Mutations in a minibinder against a Caudovirales tail fiber assembly family protein

The target was a Caudovirales tail fiber assembly family protein from Enterobacteriaceae.

Target sequence: MKYFLDNDGNVFAYEDDGSQDYLIDGKTEISKDKANSILNPPLSQEEITTENEILKSRLRTVADTEIVWRQDAVDAGIATDEETAALSEWKKYRVLLMRVDTAKPVWPTPPGGQAS

Starting binder sequence: SINVYLEGDELVVEKTDPNLEVDVEEARRKIEEVIREFPSIDYVEEVTLFEEDEYLQALEIRFKMKSGDILIKVVRVN

Structure prediction before any mutation:
């Protein structure tokens, strides 16, 4: 497999056998290592922590959504037993989620959404 | 499962549960749905899951372009 870079920074792959050589006009051949570094630049620890903070925030929003309407059902006196049980599980999950160290995360498993 | 969508022209892939392994066939199917917005792309040729660090997963995606080119992208799974 040969790797090429166009003027816009896009990475392309072609067969080694010359069958695709007509497609490479105007592109620059690069090594596989160079292609990998362009496609997936290494992240610093700070960048990894930032990505994990974004994930934690997104997971928190999901938990909030699952809690809010179930809490409303309980408060209105119309919650099913399943809704009440799931509310407890989501609250426990949200607590564990808020405790995650984003520099070295161990993510809690969200409630499976299972009806059991 | 995973969510796949566009933010501008950038493909975004998110897990619903960070502890589950990404289903590559689900990823391919959802990526195929999203790329319909890009008329220059013919189809998704291959999707490969790999891990960067113990905390990060990524998808390598090979797009078959209508030109005949194979465009490669790497998208981190958030």
């Amino acid at each position: 497999m040969k790797y090429f870079l166009d003027n816009d920074g896009n990475v392309f792959a072609y067969e080694d056998d010359g069958s695709q050589d007509y497609l490479i006009d105007g592109k620059t051949e690069i090594s596989k290592d160079k292609a990998n570094s362009i496609l997936n630049p290494p992240l610093s620890q700070e960048e990894i922590t930032t990505e994990n903070e974004i994930l934690k925030s997104r997971l928190r929003t999901v938990a909030d959504t699952e809690i809010v309407w179930r809490q409303d059902a309980v408060d209105a006196g119309i919650a099913t037993d399943e809704e009440t049980a799931a509310l407890s599980e989501w609250k426990k999950y949200r607590v564990l989620l808020m405790r995650v160290d984003t520099a070295k995360p161990v993510w809690p498993t969200p409630p499976g959404g299972q009806a059991s | 499962s995973i969510n796949v969508y566009l933010e501008g022209d950038e493909l975004v892939v998110e897990k619903t549960d960070p502890n589950l392994e990404v289903d590559v066939e689900e990823a391919r199917r959802k990526i195929e749905e999203v790329i319909r917005e890009f008329p220059s792309i013919d189809y998704v040729e291959e999707v490969t899951l790999f891990e960067e660090d113990e905390y990060l997963q990524a998808l390598e995606i090979r797009f078959k372009m209508k030109s005949g080119d194979i465009l490669i992208k790497v998208v981190r799974v958030n």

All structures and outcomes described here were computed predictions, and none was measured in an assay.

The first candidate carried Tyr55Glu/Leu56Arg in the binder's fourth strand, where Tyr55 had rested against target Pro105 and Leu56 against target Ile48. Introduced into the binder, the pair improved predicted affinity and gave the new parent sequence. Glu55 made no steady contact, while Arg56 still met Ile48 and added a salt bridge to target Glu51. Arginine's long stem and charged tip may have suited this mixed surface, though neither mutation was tested alone.

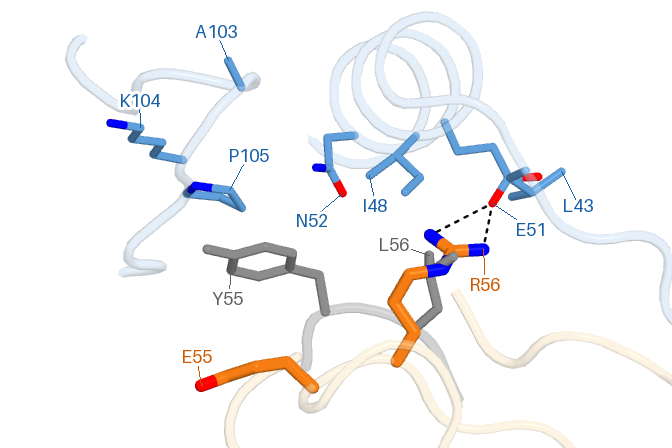
Tyr55Glu/Leu56Arg near target Ile48, Glu51 and Pro105, with old side chains gray, new ones orange and target residues blue. Here and below, any dashes link polar atoms that lie close in one sampled model; the description keeps to bonds found in a majority of the models.

Asn19Met/Leu71Ala replaced a loop asparagine, hydrogen-bonded to target Thr109 and the Trp107 backbone, and a fifth-strand leucine lying against target Asn10 and Phe12. Had the pair been adopted, the predicted hold on the target would have been far weaker. The binder could not be placed reliably, so lost hydrogen bonds and reduced packing were only plausible causes.

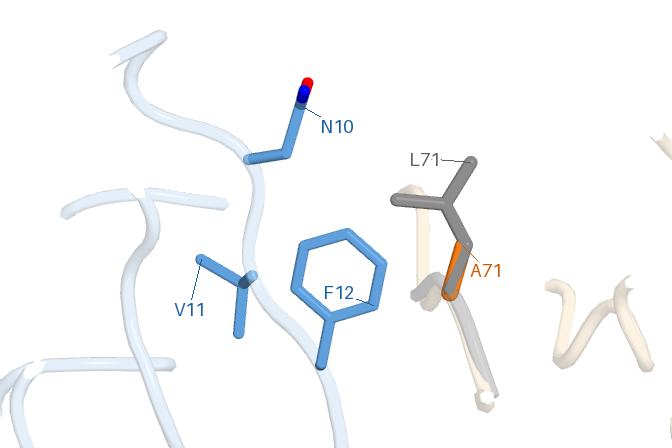
Leu71Ala laid onto the earlier pose, beside target Asn10, Val11 and Phe12.

Leu71Phe was evaluated next, putting a ring where leucine had met target Asn10 and Phe12. The result was a looser predicted binder than the parent sequence. Phe71 kept both contacts, but binder Lys73 lost its hydrogen bond to Asn10, suggesting that the rigid ring disturbed its surroundings.

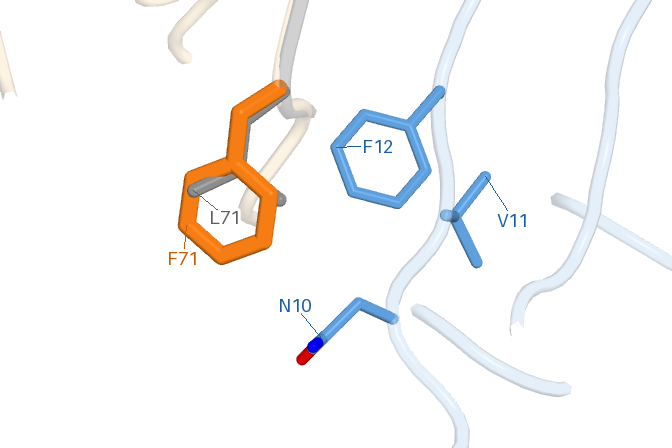
Leu71Phe beside target Asn10, Val11 and Phe12.

Lys73Tyr/Asn78Ser changed that fifth-strand lysine and the binder's terminal asparagine, whose backbone had bonded to target Arg58. As a variant of the parent sequence, it was predicted to be a much weaker binder. No trustworthy arrangement of the complex emerged, leaving the cause unresolved.

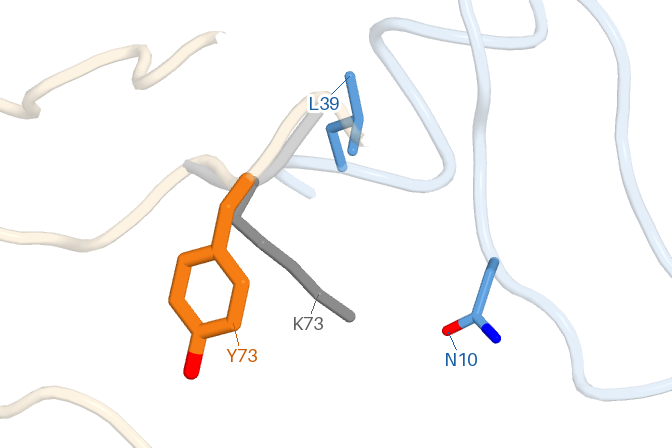
Lys73Tyr laid onto the earlier pose, near target Asn10 and Leu39.

Leu71His/Ile72Leu altered the leucine beside target Phe12 and its neighbor, which had touched target Tyr3, Ala13 and Leu39 and paired backbones with Val11. In the modelled complex, this candidate bound less favorably than the parent sequence. Both positions kept their contacts, and Leu72 added packing against Val11. The bond from binder Lys73 to target Asn10 vanished again, perhaps because of the ring at position 71.

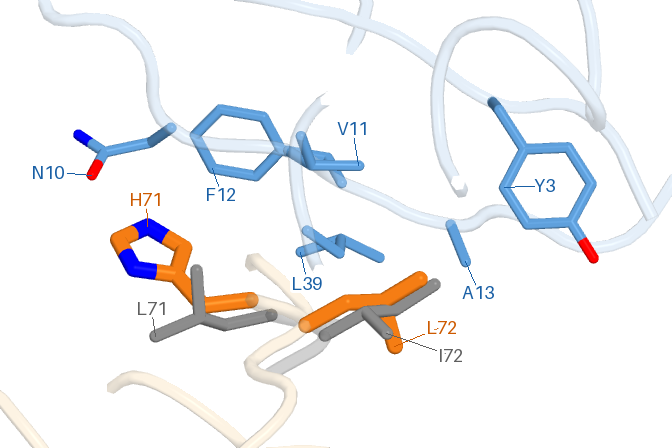
Leu71His/Ile72Leu with target Tyr3, Asn10, Val11, Phe12, Ala13 and Leu39.

Val13Ile/Asn19Asp changed a second-strand valine with no steady target contact and the asparagine bonded to target Trp107 and Thr109. Together, the mutations severely compromised predicted affinity. Neither new residue held the target, the binder shifted, and its Glu14 and Lys15 let go of target Arg58. Aspartate lacks asparagine's hydrogen-bond donor, which the Trp107 backbone probably needed.

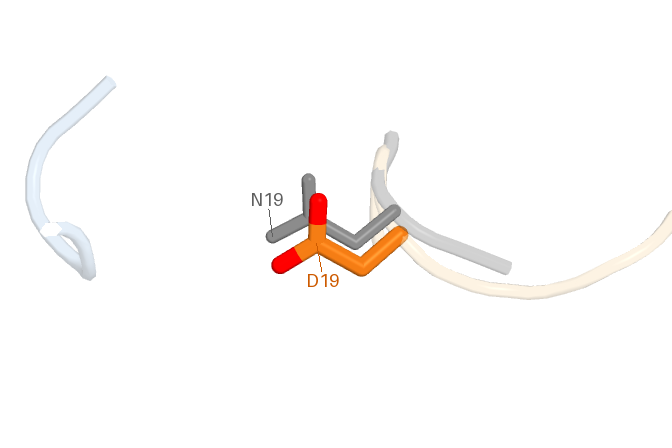
Asn19Asp, with the old binder laid onto the new pose.

Ile70Trp enlarged a fifth-strand residue whose backbone had paired with target Ala13. With this mutation, the target was expected to be held more weakly. Trp70 kept the pairing and touched target Met1, Ala13, Tyr14, Glu15 and Gln20, but the binder moved and its Glu14 and Lys15 left target Arg58. The added packing apparently came at the expense of the fit elsewhere.

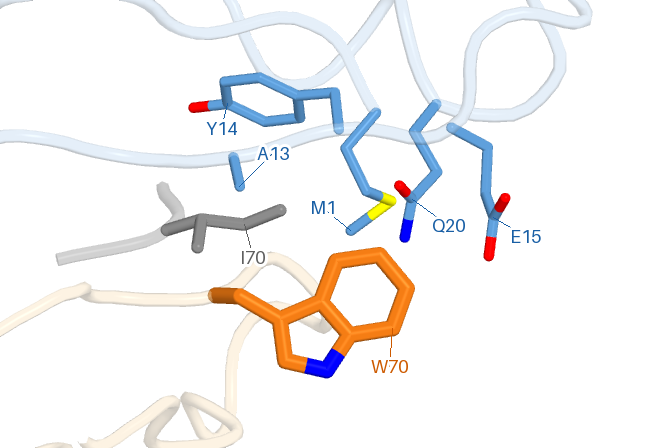
Ile70Trp near target Met1, Ala13, Tyr14, Glu15 and Gln20, with the old binder laid onto the new pose.

The next candidate was Ile2Phe/Asn19Ile. First-strand Ile2 had only grazed target Ser116, while Asn19 had bonded to target Trp107 and Thr109. The resulting binder was predicted to be looser than the parent sequence. Phe2 found no steady partner, and Ile19 settled against target Val62, Trp90 and Pro110. Binder Glu14 lost target Arg58, and binder Asp17 lost Pro110. Nonpolar packing seemed a poor substitute for the asparagine's directional bonds.

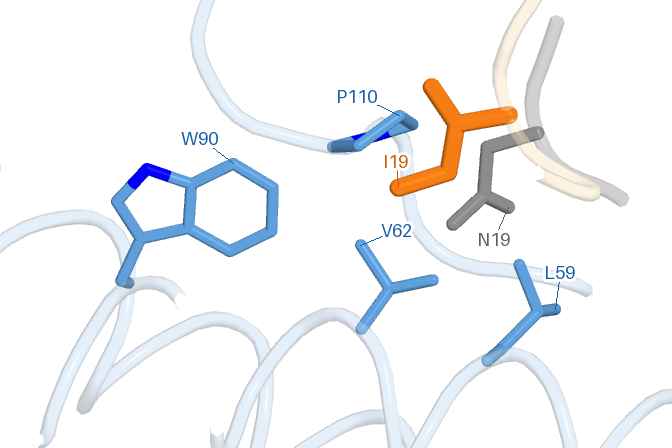
Asn19Ile near target Leu59, Val62, Trp90 and Pro110, with the old binder laid onto the new pose.

Pro18Gln replaced the loop proline nestled against target Leu59 and Trp107. This variant was a weaker predicted binder. Gln18 made no lasting contact, and the shifted binder lost the links from its Glu14 and Lys15 to target Arg58. Proline probably supplied both a compact nonpolar surface and a stiff loop.

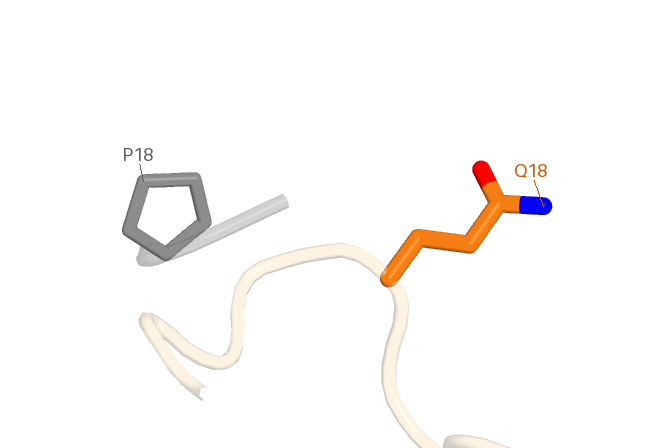
Pro18Gln, with the old binder laid onto the new pose.

Asp69Glu lengthened a fifth-strand acid that had touched target Phe12 and Tyr14, with a hydrogen bond to Tyr14 and a salt bridge to target Lys27. In the computed complex, it bound more favorably and became the parent sequence. Glu69 kept all those interactions and reached target Leu23, while the backbone of binder Gly68 bonded to target Gln20. The extra methylene likely added reach and packing without sacrificing the charge.

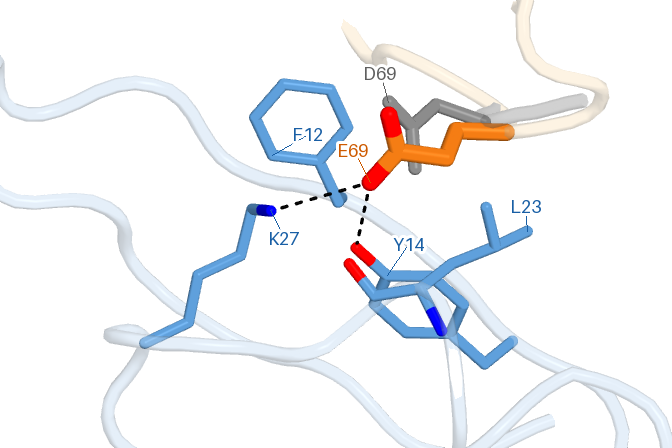
Asp69Glu among target Phe12, Tyr14, Leu23 and Lys27.

Leu71Met/Asn78Arg changed the leucine against target Asn10 and Phe12 and the terminal residue bonded to target Arg58. Introducing the pair compromised predicted affinity. Met71 kept the leucine's contacts, but Arg78 had no stable partner, and binder Glu14 and Lys15 left Arg58 as the pose shifted. Repulsion between the two arginines was a possible cause.

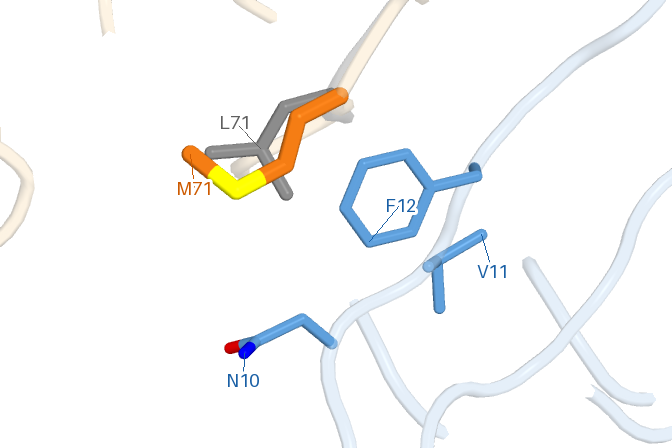
Leu71Met beside target Asn10, Val11 and Phe12.

Arg56Tyr replaced the arginine lying against target Ile48, whose salt bridge to target Glu51 was absent from the current parent's model. The predicted hold on the target was weaker. Tyr56 traded Ile48 for a hydrogen bond to target Asn40, and the displaced binder's second strand lost target Arg58. A flexible aliphatic segment, which leucine and arginine share, may have suited Ile48 better than a ring.

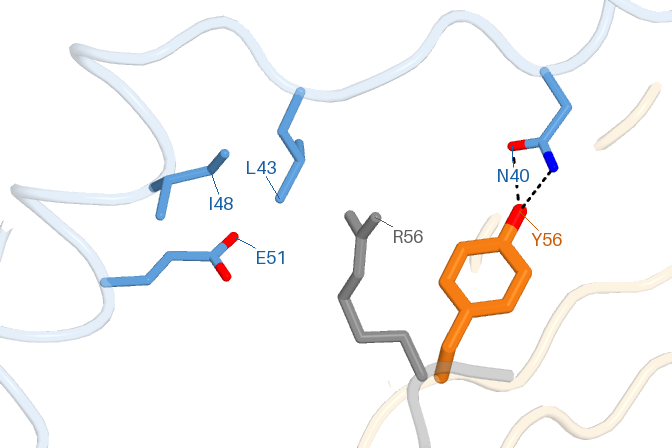
Arg56Tyr near target Asn40, Leu43, Ile48 and Glu51.

Asp17Gly was then evaluated, removing a loop side chain that had leaned on target Pro110. It yielded a looser predicted binder than the parent sequence. Gly17 merely brushed target Leu59, binder Pro18 slid from target Leu59 and Trp107 to Val62, Trp90 and Pro110, and binder Asn19 lost its bond to Trp107. Glycine's flexibility may have let the loop rearrange.

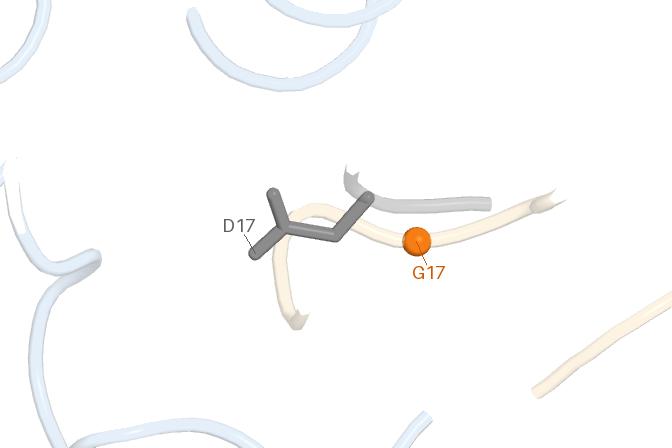
Asp17Gly, with the old binder laid onto the new pose.

Pro18Arg/Leu71Ile replaced the proline on target Leu59 and Trp107 and the leucine on target Asn10 and Phe12. Relative to the parent sequence, it was predicted to be a weaker binder. Ile71 retained both partners, whereas Arg18 held none, and the pose shifted, parting the binder's second strand from target Arg58. The resemblance to Pro18Gln suggested the missing proline mattered, without clearing Ile71.

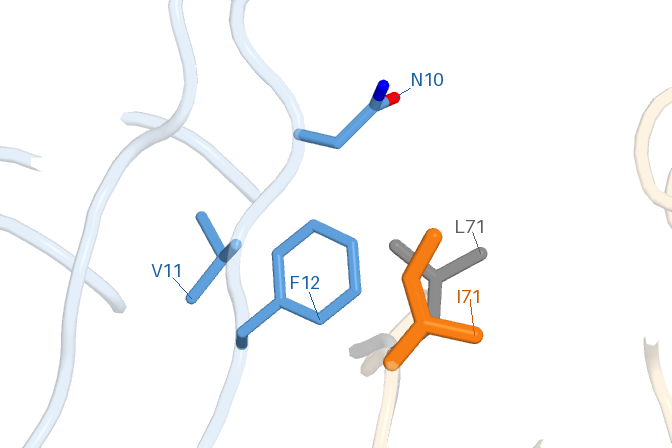
Leu71Ile beside target Asn10, Val11 and Phe12.

Lys15Asp/Asp17Ser altered a second-strand lysine, bonded through its backbone to target Arg58, and the aspartate on target Pro110. In the modelled complex, it bound less favorably than the parent sequence. Neither new residue engaged the target steadily, binder Pro18 left target Leu59 and Trp107, and binder Asn19 lost its Trp107 bond. As with Asp17Gly, the loop may have depended on Asp17 for its shape.

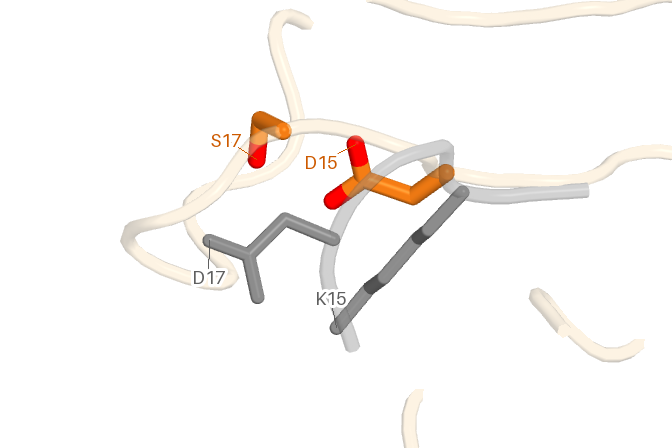
Lys15Asp/Asp17Ser, with the old binder laid onto the new pose.

Leu71Met was tried alone, at the contact with target Asn10 and Phe12. Predicted affinity was roughly conserved, and the parent sequence was kept. Met71 touched the same residues, although binder Gly68 lost its bond to target Gln20 and binder Ile70 its packing against target Ala13. Flexible methionine apparently stood in for leucine, which pointed to Asn78Arg as the liability in the earlier pair.

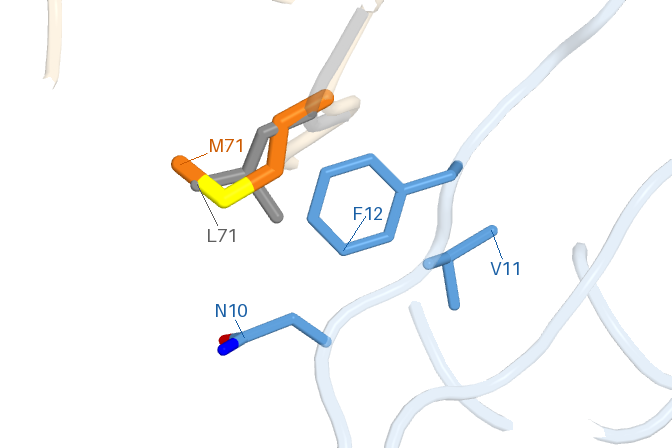
Leu71Met with target Asn10, Val11 and Phe12.

Glu14Val/Glu52Gln neutralized two binder acids: Glu14, salt-bridged to target Arg58, and third-strand Glu52, hydrogen-bonded to target Asn40. Had they been adopted, these mutations would have weakened the predicted hold on the target. Gln52 kept its bond and added packing, while Val14 touched Arg58 without pairing charges. The lost salt bridge was the likelier cause, though it was not isolated.

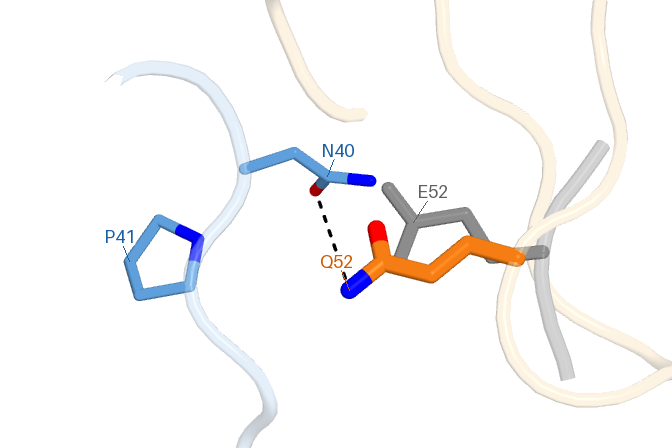
Glu52Gln near target Asn40 and Pro41.

Glu14Asp shortened the acid paired with target Arg58. The resulting binder was predicted to be about as tight as the parent sequence, which stayed in place. Asp14 kept both the packing and the salt bridge, suggesting that charge mattered more here than length.

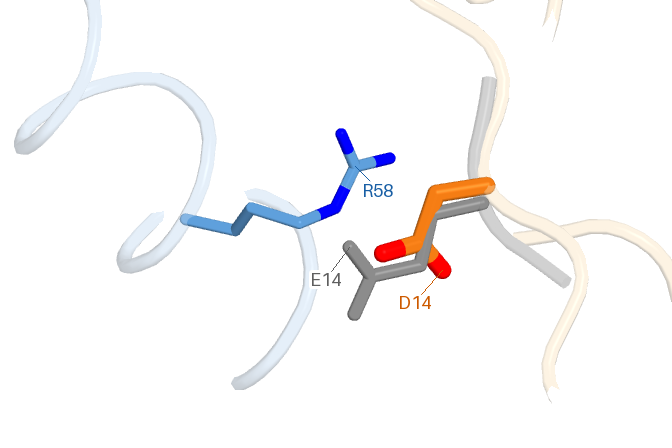
Glu14Asp beside target Arg58.

Glu14Asp/Leu71Met combined mutations at the salt bridge to target Arg58 and the contact with target Asn10 and Phe12. This variant was predicted to be about as effective a binder as the parent sequence and was not carried forward. Both residues kept their partners, though binder Gly68 again lost target Gln20. The two conservative changes appeared compatible.

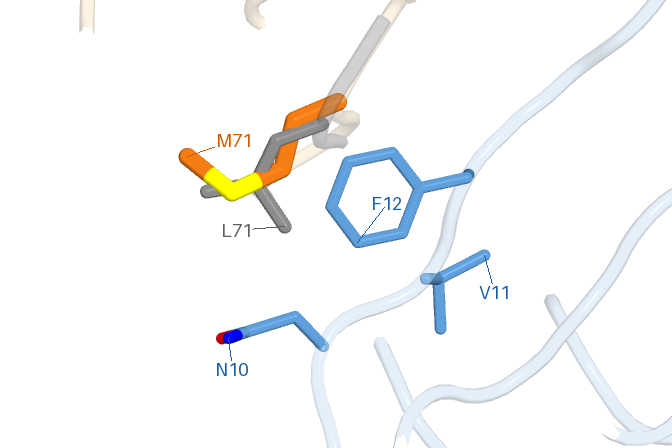
Leu71Met near target Asn10, Val11 and Phe12.

The best design overall carried Tyr55Glu/Leu56Arg/Asp69Glu and was predicted to bind far better than the starting binder, with a confidently modelled interface.

Final binder sequence: SINVYLEGDELVVEKTDPNLEVDVEEARRKIEEVIREFPSIDYVEEVTLFEEDEERQALEIRFKMKSGEILIKVVRVN

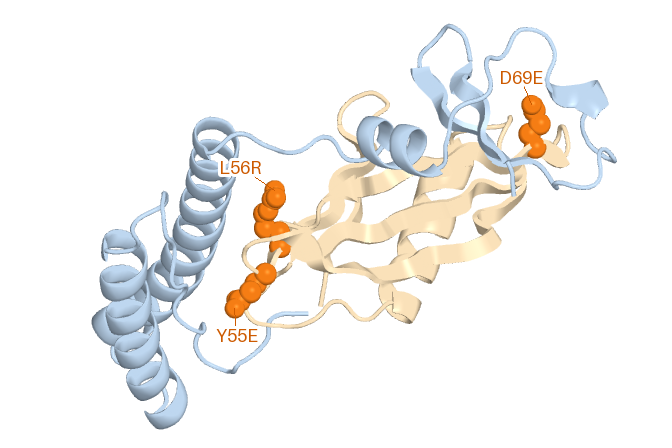
The final complex, with the target pale blue, the binder pale orange and side chains that differ from the start as orange spheres.

The predictions favored a binder whose fifth strand paired with the target backbone at Ala13 and Val11, through binder Ile70 and Ile72. Along that strand, they preferred glutamate at 69, facing target Tyr14, Leu23 and Lys27, and leucine or methionine at 71. The best design also kept Lys73 bonded to target Asn10, and Glu52, Val74 and Arg76 around target Asn40. Arginine at 56, introduced together with Glu55, suited the surface at target Ile48.

Elsewhere, the predictions favored an acid of either length at binder position 14 for target Arg58, supported by backbone bonds from binder Lys15 and Asn78. They also favored an intact Asp17, Pro18 and Asn19 loop against target Leu59, Trp107, Thr109 and Pro110. They disfavored changes to that loop, aromatic rings at binder positions 56, 70 and 71, and, less certainly, tyrosine at 73 or arginine at 78. New local contacts did not make up for a pose that pulled the binder's second strand away from target Arg58.